Biochemist: The target is a GIY-YIG domain-containing protein from Snodgrassella.

Its sequence is: MVVVLSASILAALPSLPQADAGWAVYLLYCKNDAFYCGITNRPAQRWQAHCSGNGARYTRMYPPLQMRLVCVGITKAAAARCEYRLKRLKAADKAVLWQLLGDFLPNS

The starting minibinder is: MTKAERDSKEALKLYKEVIKLFEEINELLEADAESKKNKKEVMKLLKKIAKKLKKIKKLGYDFPVINSLQRAVPKTAKLVQ

Backbone model:
Amino acid sequence: MVVVLSASILAALPSLPQADAGWAVYLLYCKNDAFYCGITNRPAQRWQAHCSGNGARYTRMYPPLQMRLVCVGITKAAAARCEYRLKRLKAADKAVLWQLLGDFLPNS
Amino acid sequence: MTKAERDSKEALKLYKEVIKLFEEINELLEADAESKKNKKEVMKLLKKIAKKLKKIKKLGYDFPVINSLQRAVPKTAKLVQ
Repeated sequence: MVVVLSASILAALPSLPQADAGWAVYLLYCKNDAFYCGITNRPAQRWQAHCSGNGARYTRMYPPLQMRLVCVGITKAAAARCEYRLKRLKAADKAVLWQLLGDFLPNS
Repeated sequence: MTKAERDSKEALKLYKEVIKLFEEINELLEADAESKKNKKEVMKLLKKIAKKLKKIKKLGYDFPVINSLQRAVPKTAKLVQ
């Protein structure tokens, strides 16, 4: 790997929040060593839903081990655009991005 | 213009500059990652990035994306050592 932040990763990053908005983009690291990308306006509740098997079919099949937030405080439309770009990243780029994210700790 | 509006405008300007500086780093490394001259320029750009990211946080813009970019700085520096 020649660079840490590939052009694809840089293009997928959101702009900074400019207004108070409540949507987040997140990644889950799942039991099959793959990443699930989603959006939510309630990260703690969404995490609990994924953990209990009520989040998505994918995460019922491959239980999530950890959640990390890519961005917060953006509009739903901006979160959806970011999610779309993140889903299209190569697995290696998702892994690099994951290593740059901090753990989501909803009840610490 | 209010203080909050000035801070928001400055934070956004700094963020755009950080992204552009990472793009410049990529161009240098794609051109010749083994060049001693390019490695020195990359280190100079990383120092600029670190200062700008710190200022964004000082303005109150402490978001996950800013922390992720901060973590990318030492990892990028390690590539050019």

Structural biologist: All structures and binding effects we discuss are computed, not measured.

Biochemist: With the starting design as our baseline, how does Ala72Leu affect the binder?

Structural biologist: It is predicted to underperform the baseline badly. Ala72, in the binder's third helix, rests against target Leu5 and Leu100. With leucine there, the complex cannot be modelled reliably, perhaps because the space fits little more than a methyl group.

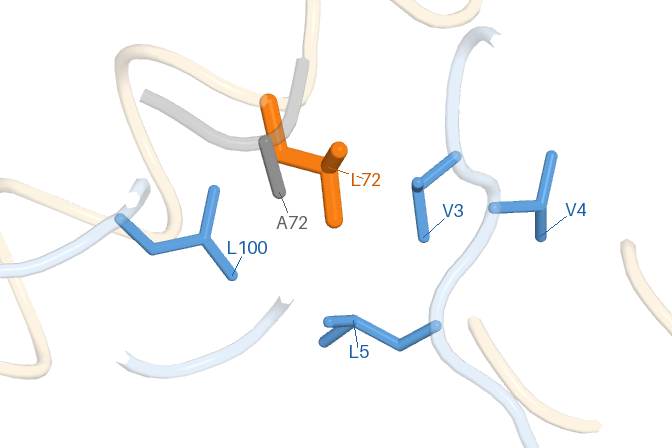
Binder Ala72Leu, with the old side chain gray, the new one orange, and target Val3, Val4, Leu5 and Leu100 blue. Each close-up shows one of several predicted models, with close polar atoms joined by dashes; some don't hold up in repeat predictions, and the text doesn't count them.

Biochemist: Should the Leu79Val mutant be considered a downgrade from the baseline?

Structural biologist: Yes, a large predicted downgrade. Leu79, further along the third helix, packs against target Val3, whereas valine only grazes target Met1, Val2 and Val4. The shorter side chain seems to lack the reach, and a new contact between binder Val65 and target Pro14 does not compensate.

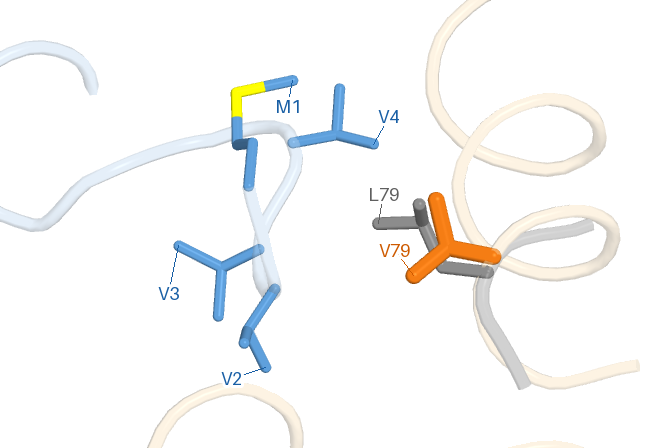
Binder Leu79Val with target Met1 through Val4.

Biochemist: Would Ile19Tyr be preferred for engaging the target?

Structural biologist: No, the baseline is expected to bind far better. Ile19, in the binder's first helix, lightly touches target Leu10 and Leu13. Tyrosine packs against that Leu10 and hydrogen-bonds to its backbone, so the contacts alone don't explain the loss. The larger ring may be hard to accommodate.

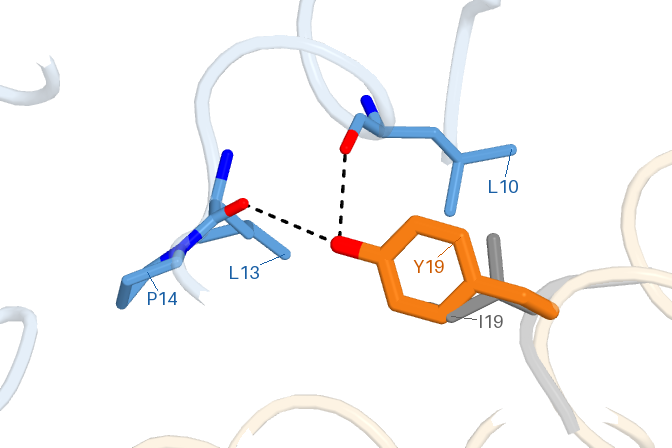
Binder Ile19Tyr with target Leu10, Leu13 and Pro14.

Biochemist: If the binder carried Ser68Asp, would binding get stronger?

Structural biologist: No, it is predicted to weaken sharply. Ser68, in the third helix, sits against target Leu100 and hydrogen-bonds to its backbone. The aspartate mutant has no dependable bound structure. A negative charge is probably costly beside nonpolar side chains and backbone carbonyls.

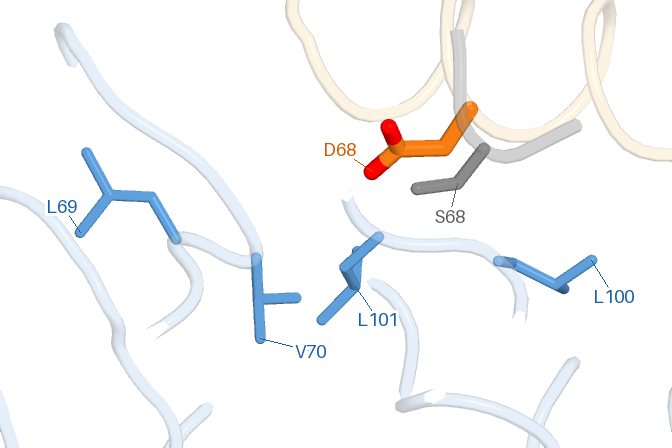
Binder Ser68Asp with target Leu69, Val70, Leu100 and Leu101.

Biochemist: Where does Tyr61Val stand relative to the baseline?

Structural biologist: Behind it, by prediction. Tyr61 lies in a binder loop and just brushes target Pro17, while valine packs against target Leu16. That looks like a reasonable hydrophobic contact, so the reason for the decline is unclear.

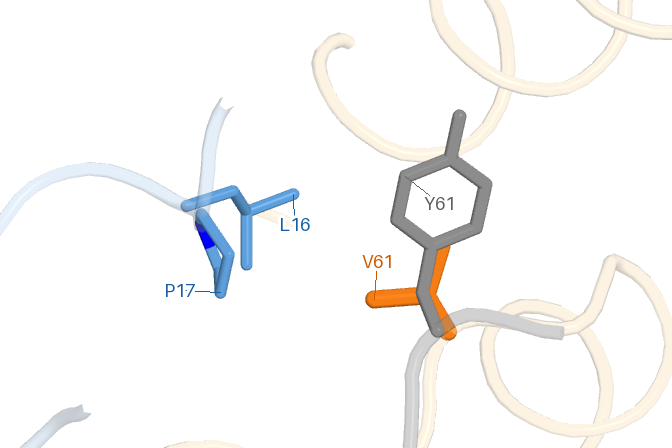
Binder Tyr61Val with target Leu16 and Pro17.

Biochemist: Assuming the Leu79Gln mutant were built, would it beat the baseline?

Structural biologist: Probably not; it is expected to fall far short. Leucine's packing against target Val3 gives way to glancing contacts with target Val2, Val3 and Val4, although binder Pro64 gains a contact with target Cys71. In this baseline, a polar amide seems a poor replacement for leucine beside those valines.

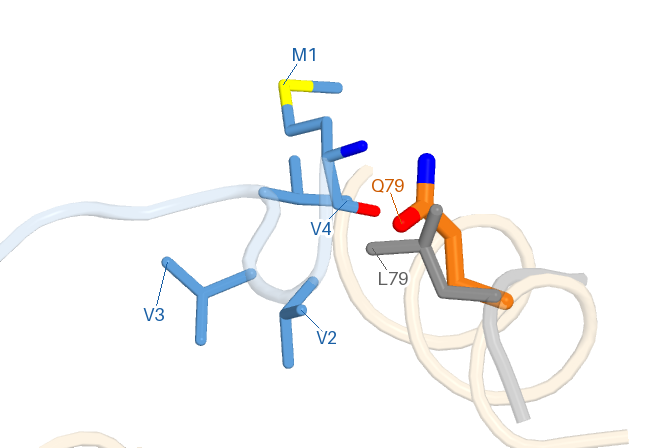
Binder Leu79Gln with target Met1 through Val4.

Biochemist: How does Ser8His compare with the baseline?

Structural biologist: It is predicted to underperform. Ser8, early in the first helix, skims target Gln18, and histidine skims target Pro17 instead. Binder Tyr15 also loses its packing against target Ser15, so the bulkier residue may disturb the fit along this target loop.

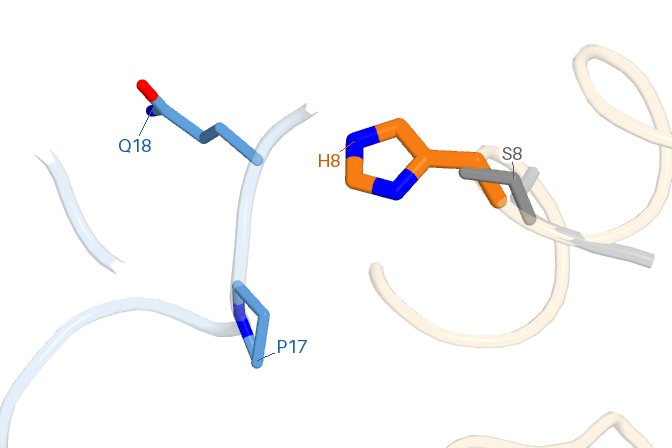
Binder Ser8His with target Pro17 and Gln18.

Biochemist: Should we count Ser68Leu as a downgrade?

Structural biologist: No, it is a predicted upgrade and becomes the new baseline. Serine's hydrogen bond to the backbone of target Leu100 goes, but leucine nestles against target Leu97, Leu100 and Leu101. Covering that hydrophobic patch is apparently worth more than the bond, which also fits aspartate's poor showing.

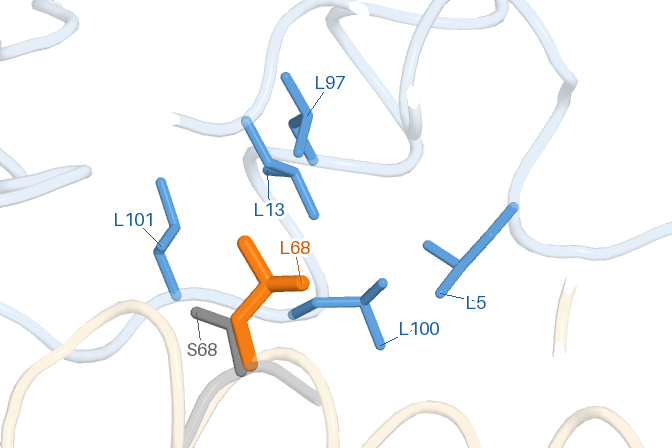
Binder Ser68Leu with target Leu5, Leu13, Leu97, Leu100 and Leu101.

Biochemist: Would Leu69Trp be preferred over this new baseline?

Structural biologist: No, the baseline has better predicted binding. Binder Leu69, in the third helix, makes only faint contact with target Leu5 and Leu13. Tryptophan packs against both and against target Leu10. Elsewhere, binder Tyr61 picks up target Leu16, while binder Val65 gains a backbone hydrogen bond with target Val70 but loses its packing against target Leu13. The indole may force its neighbours to shift at a cost the added contacts don't repay.

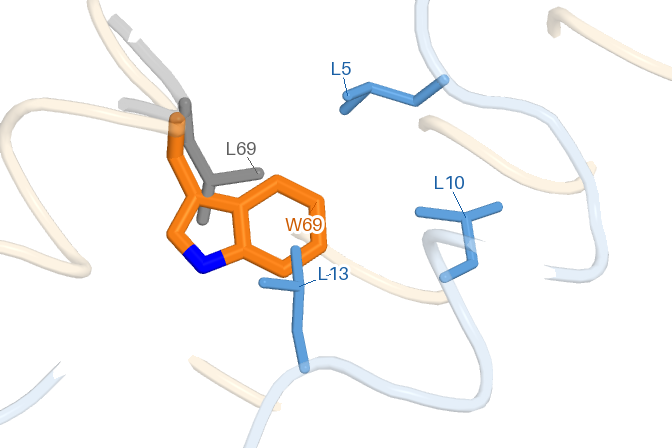
Binder Leu69Trp with target Leu5, Leu10 and Leu13.

Biochemist: Would Tyr15Ile make binding stronger?

Structural biologist: No, it is expected to weaken it. Tyr15, in the first helix, hydrogen-bonds to the backbone of target Pro14 and lies against target Ser15 and Leu16. Isoleucine keeps only the Leu16 contact, though binder Leu69 now packs against target Leu13. This loop probably suits tyrosine because the ring covers its surface while the hydroxyl reaches its backbone.

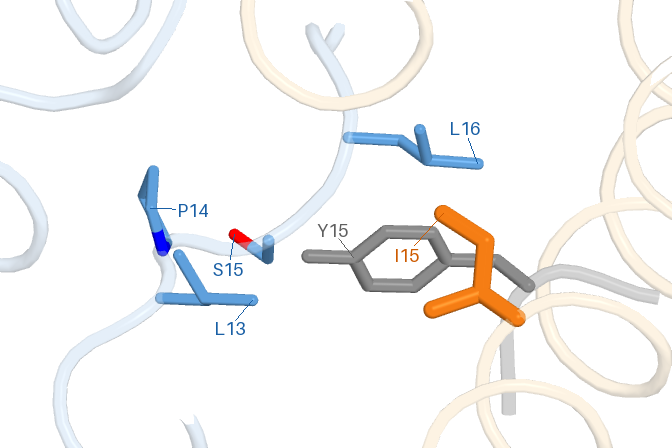
Binder Tyr15Ile with target Leu13 through Leu16.

Biochemist: Where does Leu79Gln stand when the baseline carries Leu68?

Structural biologist: About level with it in the predictions, so Leu79 stays. Here leucine packs against target Val3 and Val4, and glutamine only grazes target Val2 and Val4. The same substitution is very costly in the starting design. Binder Leu68 may make the helix less reliant on position 79, or a backbone hydrogen bond gained between binder Val65 and target Val70 may offset the loss.

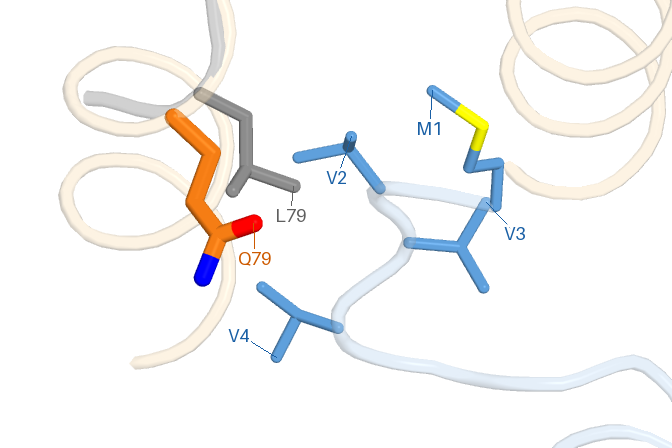
Binder Leu79Gln with target Met1, Val2, Val3 and Val4.

Biochemist: If the Pro64Trp mutant were made, would it beat the baseline?

Structural biologist: Probably not; its computed binding falls far short. Pro64, at the start of the third helix, contacts target Leu69 and Val72, and so does tryptophan, which leaves the drop unexplained by contacts. Proline often suits a helix's first turn, and its compact, rigid ring may matter here.

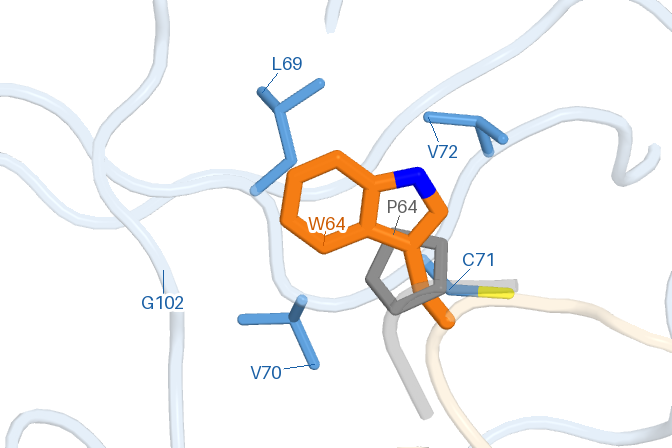
Binder Pro64Trp with target Leu69 through Val72 and Gly102.

Biochemist: How does Asn26Tyr affect the binder?

Structural biologist: It is predicted to roughly match the baseline and is not carried forward. Asn26, in the first helix, touches target Val3 and hydrogen-bonds to the backbone of target Leu5. Tyrosine loses that bond but lies across target Val3, Ser6 and Ala7. Binder Leu12 also meets target Gln18, and binder Val65 forms the backbone bond with target Val70. The gains and the loss seem to cancel.

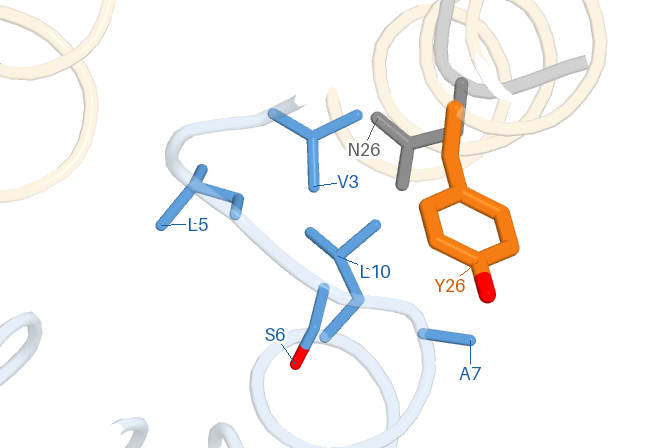
Binder Asn26Tyr with target Val3, Leu5, Ser6, Ala7 and Leu10.

Biochemist: Is Leu68Ile a downgrade from the baseline?

Structural biologist: No, the prediction is essentially a lateral move, and Leu68 stays. Isoleucine keeps the contacts with target Leu97, Leu100 and Leu101 and adds target Val70. The patch appears to accept a hydrophobic side chain of this size with either branching pattern.

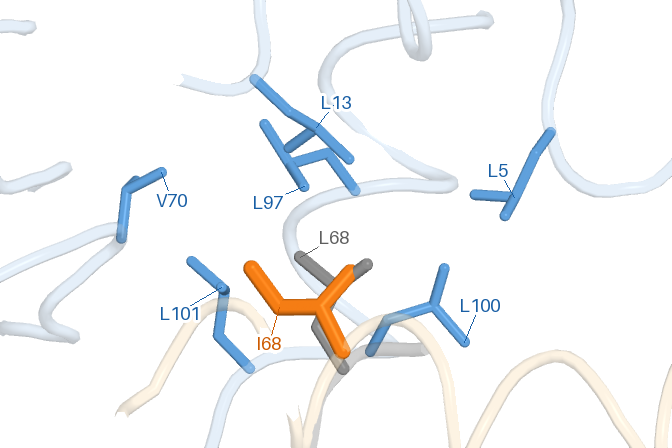
Binder Leu68Ile with target residues including Val70, Leu97, Leu100 and Leu101.

Biochemist: Would the Ala72Ile mutant be preferred over the baseline?

Structural biologist: No, the baseline is predicted to bind far better. Alanine fits against target Leu5 and Leu100, while isoleucine, like leucine earlier, leaves the binder with no reliable placement. Both results suggest that the helix comes too close to the target here to allow bulk.

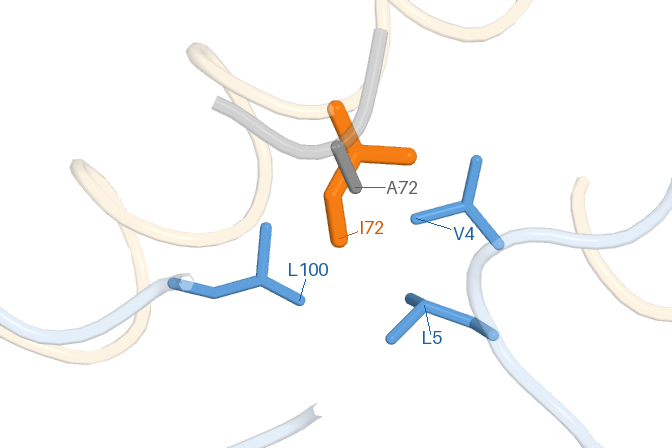
Binder Ala72Ile with target Val4, Leu5 and Leu100.

Biochemist: If the binder carried Lys75Val, would binding get stronger?

Structural biologist: Yes, it is predicted to strengthen, and this mutant becomes the baseline. Lys75, in the third helix, lies against target Val4 and Leu100; valine keeps only Val4. Binder Glu30 gains packing against target Val3 and binder Val65 forms the backbone bond with target Val70, while binder Leu68 no longer packs against target Leu100. A small nonpolar side chain may suit target Val4 better than a long charged one and let the binder settle differently.

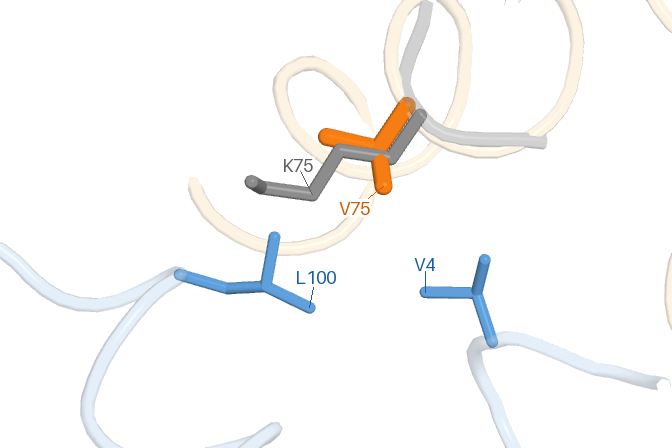
Binder Lys75Val with target Val4 and Leu100.

Biochemist: Which design is best overall?

Structural biologist: The one carrying Ser68Leu and Lys75Val. It is predicted to bind far better than the starting design, and its interface is modelled with confidence.

Its sequence is: MTKAERDSKEALKLYKEVIKLFEEINELLEADAESKKNKKEVMKLLKKIAKKLKKIKKLGYDFPVINLLQRAVPVTAKLVQ

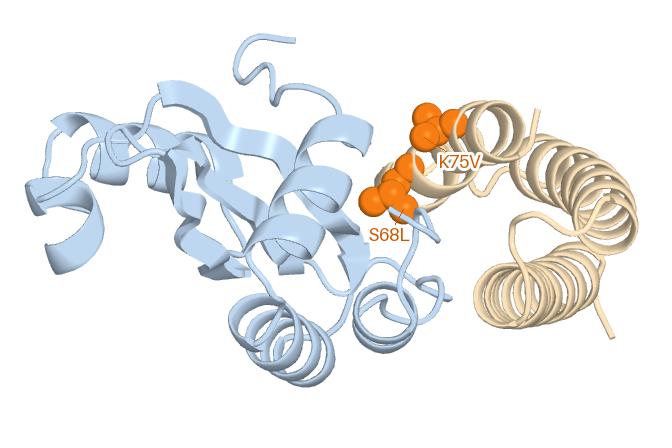
The final complex, with the target pale blue, the binder pale orange, and the substituted binder side chains Leu68 and Val75 as orange spheres.

Biochemist: So what does this target want from a binder?

Structural biologist: The predictions favor closely fitted hydrophobic packing, supported by hydrogen bonds to the target's backbone. On the binder's third helix, that means leucine or isoleucine at 68 for target Leu97 and Leu101, alanine at 72 against target Leu5, valine at 75 against target Val4, and proline at 64 against target Leu69 and Val72. Leucine is the safest choice at 79, beside target Val3, though its importance depends on the rest of the design.

On the first helix, they favor Tyr15 for the target loop from Pro14 to Leu16, while position 26 accepts asparagine or tyrosine. In the final model, binder Phe22, Leu29, Glu30, Phe63 and Ile66 add packing, and binder Val65 and Arg71 hydrogen-bond to the target's backbone, though no mutant tests those positions.

The predictions disfavor bulk at binder position 72, aspartate at 68, and large aromatics in place of Ile19, Pro64 or Leu69, even where they add contacts. They also favor keeping binder Ser8, which hydrogen-bonds to target Gln18 in the final model, over histidine, and binder Tyr61 over valine.